# Nanobody mutants against a bacterial glutaredoxin domain-containing protein

The target was a glutaredoxin domain-containing protein from bacteria.

Target sequence: MTQSSETTVTIYTHPDCAYSSAAKMDYRHRGVSFVEIDVSKERDKIDDLLSLTGGERVTPVIVENGEATIGFKGGN

Starting nanobody, numbered sequentially along the chain: QVQLVESGGGMVQPGGSLRLSCAASGFTFYDYYMSWVRRAPGKGPEWVSTIRSGSTITYYADSVKGRFTISRDNAKNTLYLQMNSLKPEDTALYYCARTDRKGNKIRINHYWGQGTQVTVSS

Predicted starting complex, target first:
Amino acid sequence: MTQSSETTVTIYTHPDCAYSSAAKMDYRHRGVSFVEIDVSKERDKIDDLLSLTGGERVTPVIVENGEATIGFKGGN
Amino acid sequence: QVQLVESGGGMVQPGGSLRLSCAASGFTFYDYYMSWVRRAPGKGPEWVSTIRSGSTITYYADSVKGRFTISRDNAKNTLYLQMNSLKPEDTALYYCARTDRKGNKIRINHYWGQGTQVTVSS
């Protein structure tokens, strides 16, 4: 019996953010599904972003396995 | 076990003031970012304010800037929210929350208190 995966990934992004683009490309190349929240289009999600970061308006924020990570590979 | 207990809510007229308190226990309060979150009737949670560990850096939602002040007393393990110039749209259940942040990693958790009701009405 193969082990089930718990890989629901959400990536908060902004179109002007190069690290947001890099994060999406990495997940796509690894074949890992994710939900993108583009905060420039879904402005009502900015409060969710701020709740995750404790007030910082930064992208990307990657939510995976019960943890939010600010940035991608050391950059944001 | 983590416990957060909010108090200080009540009914006030528009333009009034309230001070909320949150008593924390079961963890090293000094080490954590602490936040206020509110839930208006029929709506989802709305982030209000955060204060970093070390007590000097604060963040506010645009809707409350200039009216609300977050503070903490690390010796008493207590978080505060001073609310001035209250408006009807501030009516909500206010929750104290602990933010589990280490560097760029934030553990998503649900350590919220039971909330304290604030009602702003004529």
């Amino acid at each position: 019996m193969t082990q089930s995966s718990e890989t629901t990934v959400t990536i908060y992004t902004h179109p002007d953010c190069a690290y947001s683009s890099a994060a999406k490309m990495d997940y796509r190349h690894r074949g890992v599904s994710f939900v993108e929240i583009d905060v420039s289009k879904e402005r009502d999600k900015i409060d969710d972003l701020l709740s995750l970061t404790g007030g910082e308006r930064v992208t990307p924020v990657i939510v995976e396995n019960g943890e939010a990570t600010i940035g991608f590979k050391g950059g944001n | 076990q983590v416990q957060l207990v909010e108090s200080g809510g009540g009914m006030v007229q528009p333009g009034g003031s309230l001070r909320l308190s949150c008593a924390a226990s079961g963890f090293t309060f000094y080490d954590y970012y602490m936040s206020w979150v509110r839930r208006a009737p029929g709506k989802g949670p709305e982030w209000v304010s955060t204060i970093r560990s070390g007590s000097t850096i604060t963040y506010y939602a645009d809707s409350v800037k200039g009216r609300f002040t977050i503070s903490r007393d690390n010796a008493k393990n207590t978080l505060y929210l001073q609310m001035n110039s209250l408006k009807p749209e501030d009516t909500a259940l206010y929750y104290c929350a602990r933010t589990d942040r280490k560097g760029n990693k934030i553990r998503i958790n649900h350590y919220w208190g039971q909330g304290t009701q604030v009602t702003v009405s004529s």

All structures and outcomes here were computed from models of the binding interface, and none was measured.

## 1. I106V

Ile106, in the nanobody's CDR3, packed against target Thr53 and Ile70 and made a backbone hydrogen bond with Ala68. With valine there, the mutant was predicted to bind about as tightly as the starting design, which remained the running best. Val106 kept the hydrogen bond but lost the packing, suggesting that the extra carbon of isoleucine contributed little.

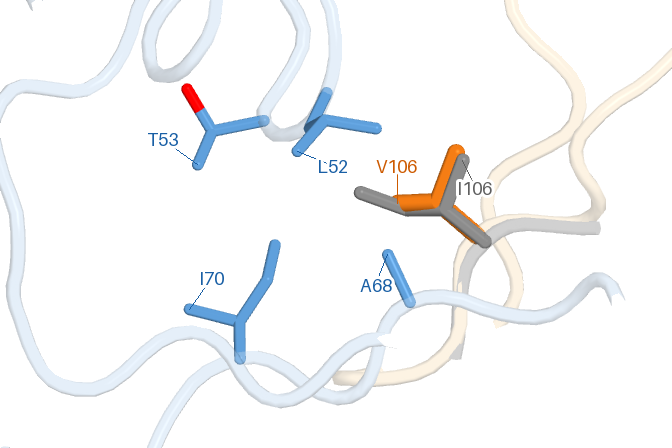
I106V beside target Leu52, Thr53, Ala68 and Ile70, with the old side chain gray, the new one orange and the target's residues blue. In every panel, a dashed line is a polar contact in that particular model; the text goes by what most predictions agree on, which may be fewer bonds.

## 2. N104Y/K105E

In CDR3, Asn104 lay against target Ile70 and shared a backbone hydrogen bond with it, while binder Lys105 contacted target Glu67 and hydrogen-bonded to Thr69. The double mutant was predicted to bind more weakly. It could not be placed reliably on the target. Repulsion from Glu67 or the bulk of tyrosine could each have been responsible.

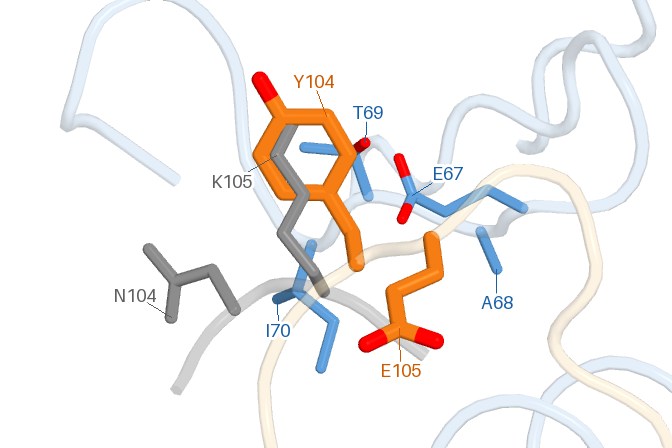
N104Y/K105E laid onto the earlier pose, with target Glu67, Ala68, Thr69 and Ile70.

## 3. Y59E

Tyr59 of CDR2 rested on the target loop at Gly55 and Glu56. Glutamate gave a mutant predicted to bind more weakly. Its pose was uncertain, but exchanging an aromatic ring for a negative charge beside target Glu56 probably cost packing and added repulsion.

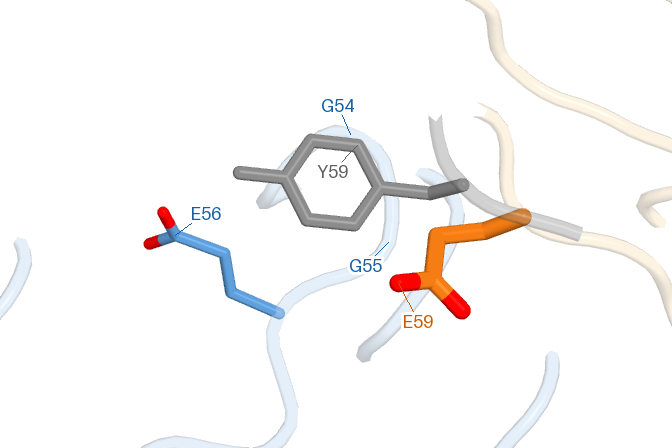
Y59E with target Gly54, Gly55 and Glu56.

## 4. I106K

Lysine replaced binder Ile106, which sat against target Thr53 and Ile70. This mutant was predicted to bind more weakly than the running best, and no dependable complex emerged. Since valine had been tolerated, the site likely suited a compact nonpolar side chain better than a long, charged one.

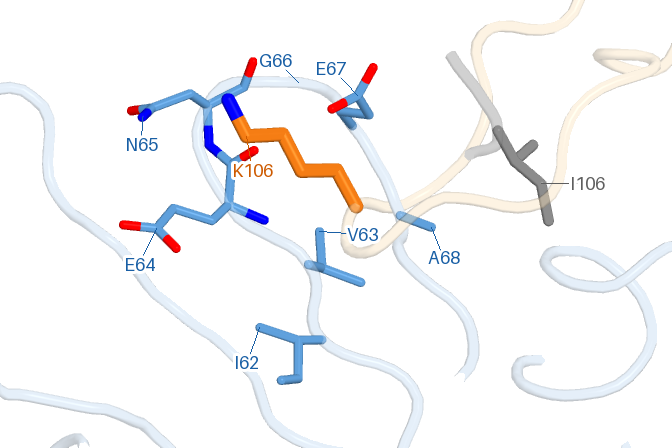
I106K superimposed on the earlier pose, with target residues Ile62 through Ala68.

## 5. N104W

Binder Asn104, the backbone partner of target Ile70, became tryptophan. The prediction was that it would bind more weakly. With no trustworthy pose, the cause could only be inferred: a large indole may have kept the two backbones from pairing.

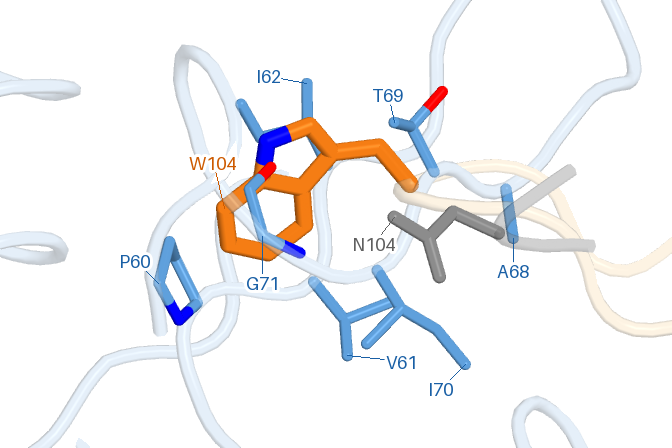
N104W laid onto the earlier pose, near target Pro60 to Ile62 and Ala68 to Gly71.

## 6. I108T

Ile108 of CDR3 nestled among target Leu52, Val63, Gly66, Glu67 and Ala68, its backbone hydrogen-bonded to that of Gly66. The threonine mutant was predicted to bind more weakly, and its placement was unresolved. Threonine is branched like isoleucine but smaller and polar, probably a poor match for the hydrophobic patch around target Leu52 and Val63.

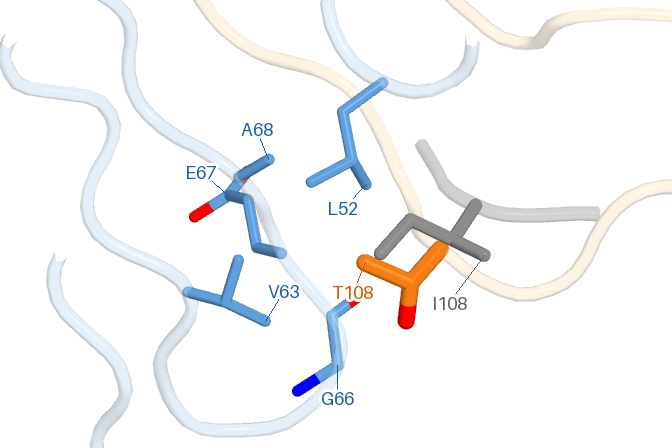
I108T among target Leu52, Val63, Gly66, Glu67 and Ala68.

## 7. Y59R/N104D

These mutations changed binder Tyr59, which lay on target Gly55 and Glu56, and binder Asn104, which paired with target Ile70. The mutant was predicted to bind more tightly and became the running best, carrying both mutations forward.

Arg59 packed against target Gly55 only, while Asp104 kept both the backbone hydrogen bond and the packing with Ile70. A positive charge near target Glu56 may have helped, although this model showed no salt bridge between them. Aspartate, for its part, preserved the size and shape of asparagine. Neither mutation was tested alone, so the gain belonged to the pair.

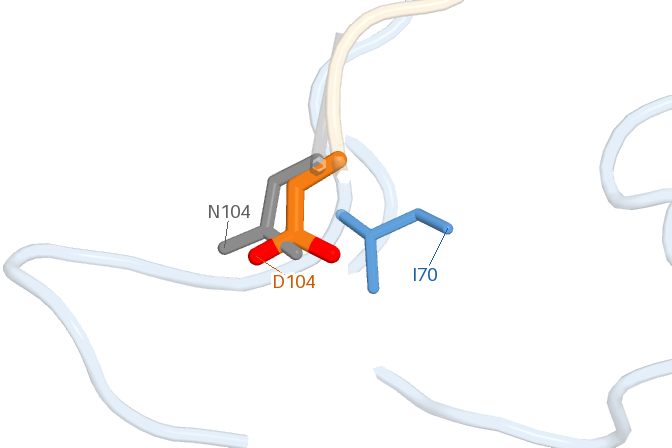
N104D next to target Ile70.

## 8. T99E/R101N

In CDR3, Thr99 only grazed target Ser51 and Leu52, whereas binder Arg101 formed a salt bridge with target Glu56 and a hydrogen bond to the Thr53 backbone. Changing both gave a mutant predicted to bind far more weakly than the running best. No reliable pose was found. Removing a positive charge and adding a negative one probably worked against this acidic surface.

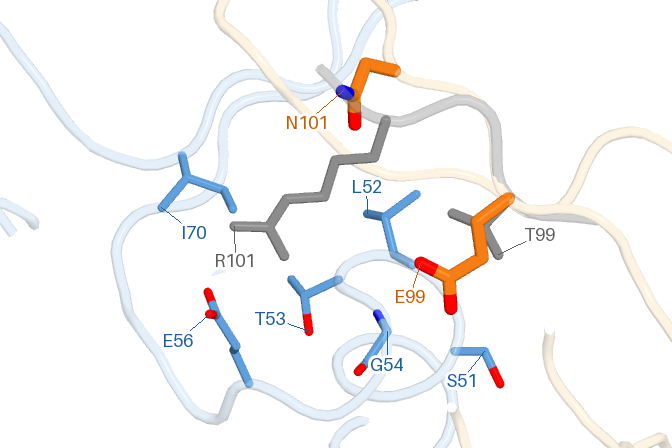
T99E/R101N overlaid on the earlier pose, with target Ser51 to Gly54, Glu56 and Ile70.

## 9. D104W

Tryptophan replaced binder Asp104, which held target Ile70 through packing and a backbone hydrogen bond. The mutant was predicted to bind far more weakly and had no well-defined position on the target. As with N104W, the likely trouble was bulk where the two backbones came close.

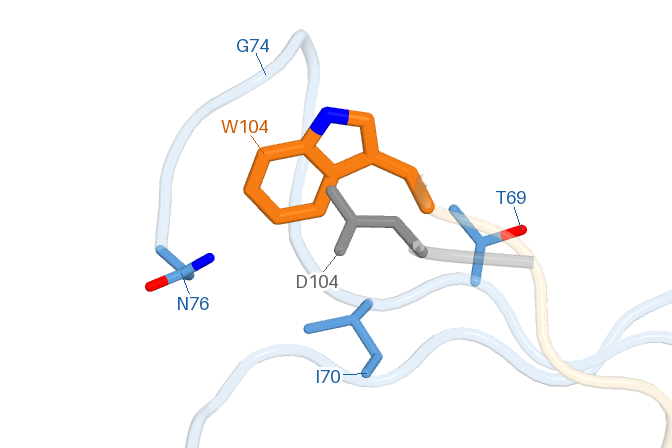
D104W with target Thr69, Ile70, Gly74 and Asn76.

## 10. R59L/I108F

In the running best, binder Arg59 touched target Gly55, and binder Ile108 lay against target Gly66 and Glu67, with a backbone hydrogen bond to Gly66. This pair was predicted to bind far more weakly. The model was too uncertain to give new contacts. Leucine removed a possibly useful charge and phenylalanine may have been too large, but their effects could not be separated.

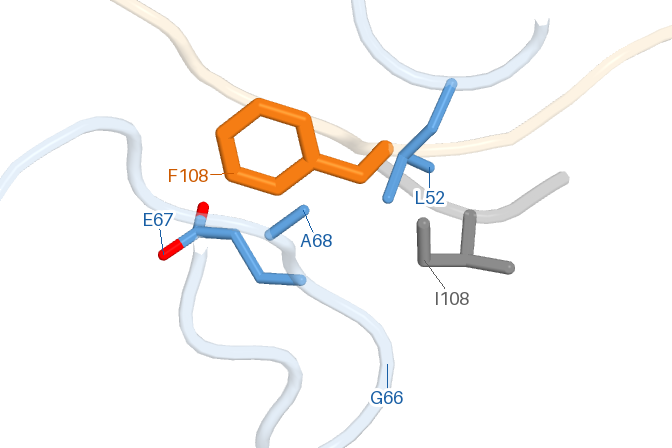
I108F laid onto the earlier pose, beside target Leu52, Gly66, Glu67 and Ala68.

## 11. Y33H

Tyr33 of CDR1 made only glancing contact with target Thr53 and Gly54. With histidine, the nanobody was predicted to bind far more weakly, and it lacked a credible pose. Such light contacts did not explain so large a loss, though a smaller, more polar ring may have covered the target less well.

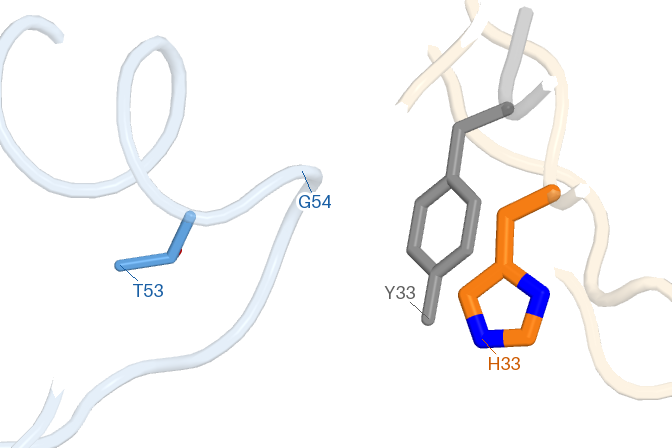
Y33H near target Thr53 and Gly54.

## 12. R101N

Binder Arg101, which engaged target Glu56 and the Thr53 backbone, was changed to asparagine on its own. This mutant was predicted to bind far more weakly. Its binding geometry was unresolved, but a short, neutral side chain could not have kept the salt bridge. R101N was thus enough for a large loss without T99E.

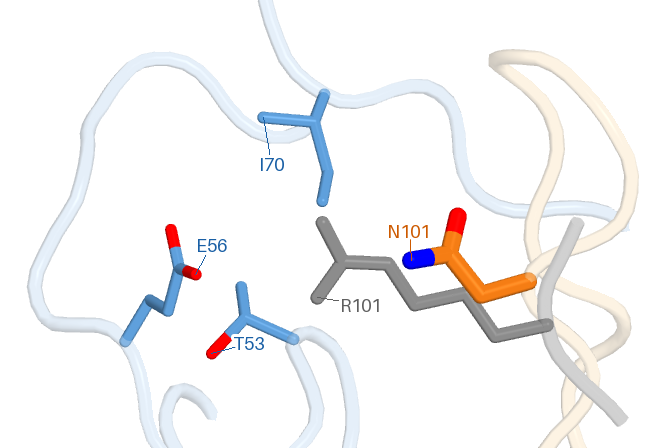
R101N with target Thr53, Glu56 and Ile70.

## 13. Y33W

Binder Tyr33, at the fringe of target Thr53 and Gly54, became tryptophan. The mutant was predicted to bind far more tightly, and Y33W joined Y59R/N104D in the running best.

Trp33 now packed against target Gly54. Glycine has no side chain and leaves its backbone open to a flat ring, so the larger indole plausibly covered surface that tyrosine had hardly reached. That reading also fitted the loss with the smaller histidine.

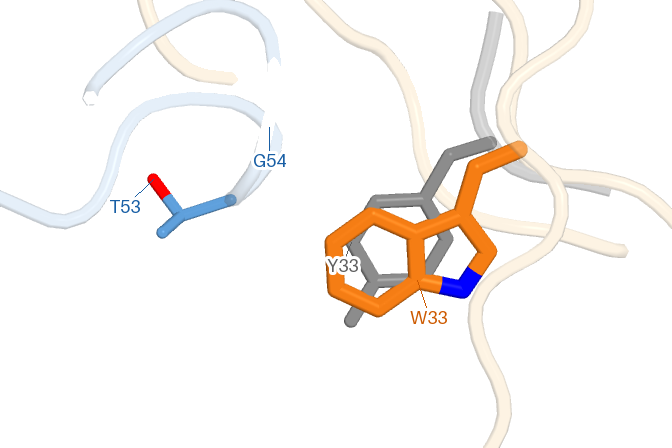
Y33W near target Thr53 and Gly54.

## 14. D104E

Binder Asp104, still paired with target Ile70, was lengthened by one methylene to glutamate. The result was predicted to bind far more weakly, with no convincing pose. Because the charge was unchanged, length was the likely problem, in line with the losses in the tyrosine and tryptophan mutants at this position.

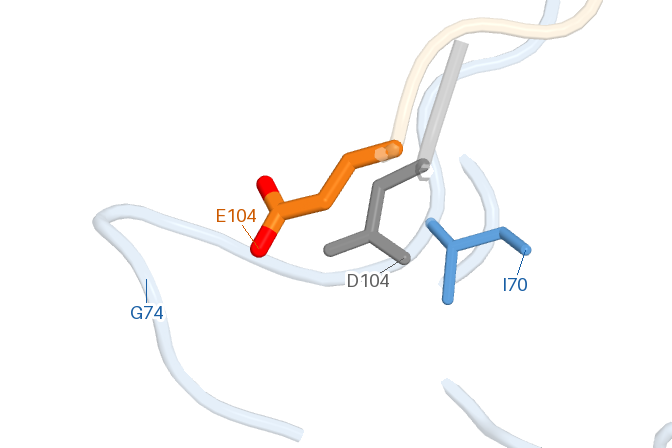
D104E beside target Ile70 and Gly74.

## 15. T99L

Binder Thr99 just brushed target Leu52 in the running best. With leucine there, the mutant was predicted to bind more tightly, and T99L was carried forward.

Leu99 made light contact with target Ser51, Leu52, Thr53 and Gly54, while binder Trp33 lost its packing against Gly54. Leucine may have filled space at the end of the target helix, but the contacts did not clearly account for the gain.

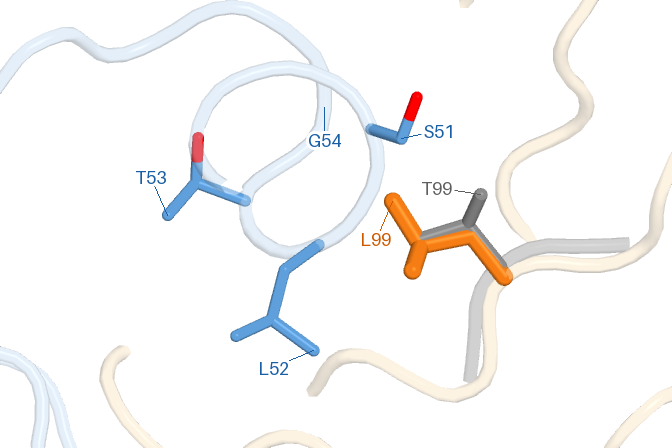
T99L with target Ser51, Leu52, Thr53 and Gly54.

## 16. R59H/R101K

By now, binder Arg59 and Arg101 both formed salt bridges with target Glu56. The former also lay on target Gly55, and the latter hydrogen-bonded to the Thr53 backbone. Replacing both produced a mutant predicted to bind far more weakly, and it could not be positioned with confidence. Histidine is mostly neutral and lysine lacks arginine's broad hydrogen-bonding group, so either could have loosened the hold on Glu56.

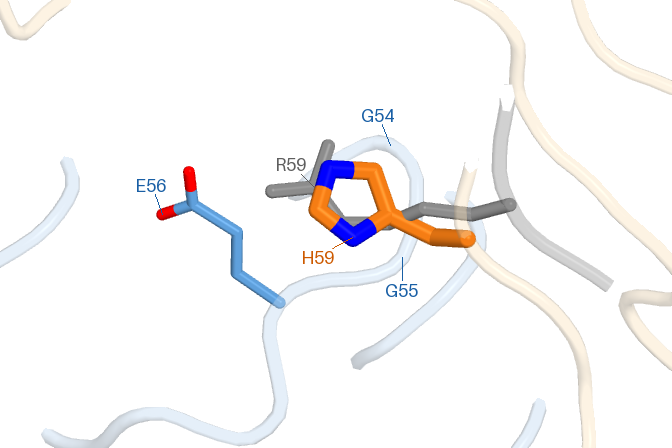
R59H with target Gly54, Gly55 and Glu56.

## 17. R101N

Asparagine again replaced binder Arg101, the partner of target Thr53 and Glu56, this time in a nanobody carrying Trp33 and Leu99. The mutant was predicted to bind far more weakly and had no settled pose. The gains elsewhere apparently could not make up for the arginine's polar contacts.

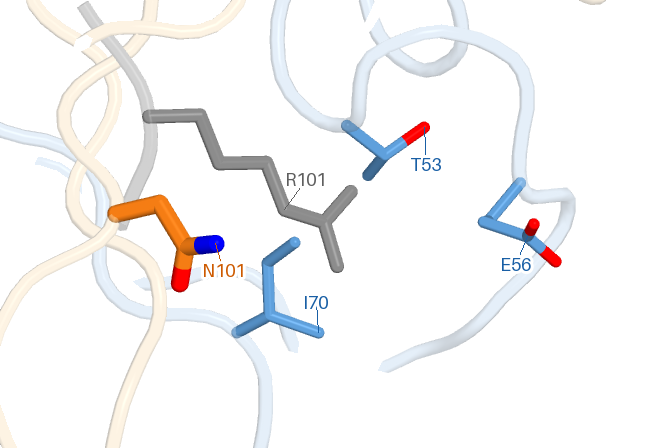
R101N alongside target Thr53, Glu56 and Ile70.

## 18. L99F/R101K

Binder Leu99 lightly touched target Ser51 through Gly54, and binder Arg101 bridged target Glu56 and the Thr53 backbone. The double mutant was predicted to bind far more weakly, leaving the running best unchanged.

Phe99 packed against target Leu52, Thr53 and Gly54, but Lys101 lost both polar contacts and merely skimmed target Ile70. Packing also disappeared between binder Asp104 and target Ile70, and between binder Ile106 and target Ala68. A positive charge alone was probably insufficient at position 101, although the phenyl ring may also have displaced CDR3.

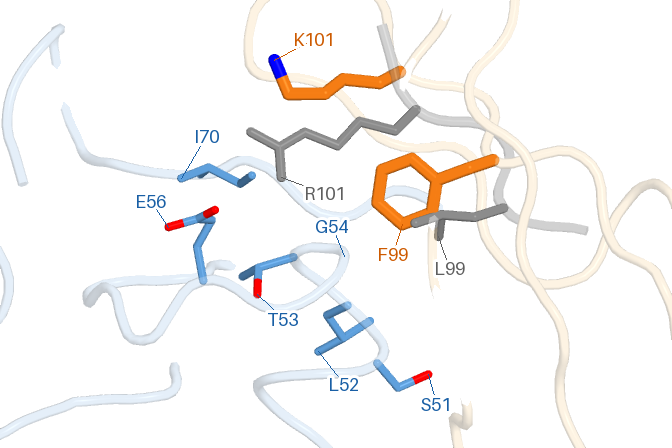
L99F/R101K with target Ser51 to Gly54, Glu56 and Ile70.

## The best design and what the predictions favor

The best design overall was mutant 15, carrying Y33W/Y59R/T99L/N104D. It was predicted to bind far more tightly than the start, with a confidently modelled interface.

Final sequence: QVQLVESGGGMVQPGGSLRLSCAASGFTFYDYWMSWVRRAPGKGPEWVSTIRSGSTITRYADSVKGRFTISRDNAKNTLYLQMNSLKPEDTALYYCARLDRKGDKIRINHYWGQGTQVTVSS

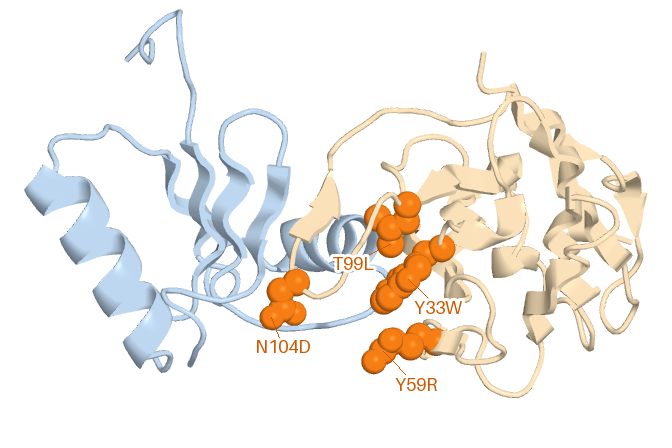
The whole final complex, with the target pale blue, the binder pale orange and the side chains that differ from the start as orange spheres.

The predictions favored arginines around target Glu56, which formed salt bridges with binder Arg52, Arg59 and Arg101. The evidence was strongest for Arg101, which also reached the target's Thr53 backbone.

They also favored CDR3 running along the target from Gly66 to Ile70, held by backbone hydrogen bonds from binder positions 104, 106 and 108. The preferred side chains were a short aspartate or asparagine at 104, isoleucine or valine at 106, and isoleucine at 108, with binder Lys105 lying against target Glu67 and Thr69.

Near target Gly54, the models preferred tryptophan at binder position 33 and leucine at 99, though neither packed closely in the final complex. Binder Trp47 and Thr50 did pack there, but were never varied.

On these predictions, the things to avoid were losing Arg101, glutamate at 59, histidine at 33, longer or bulkier side chains at 104, and charged or polar replacements for the isoleucines at 106 and 108.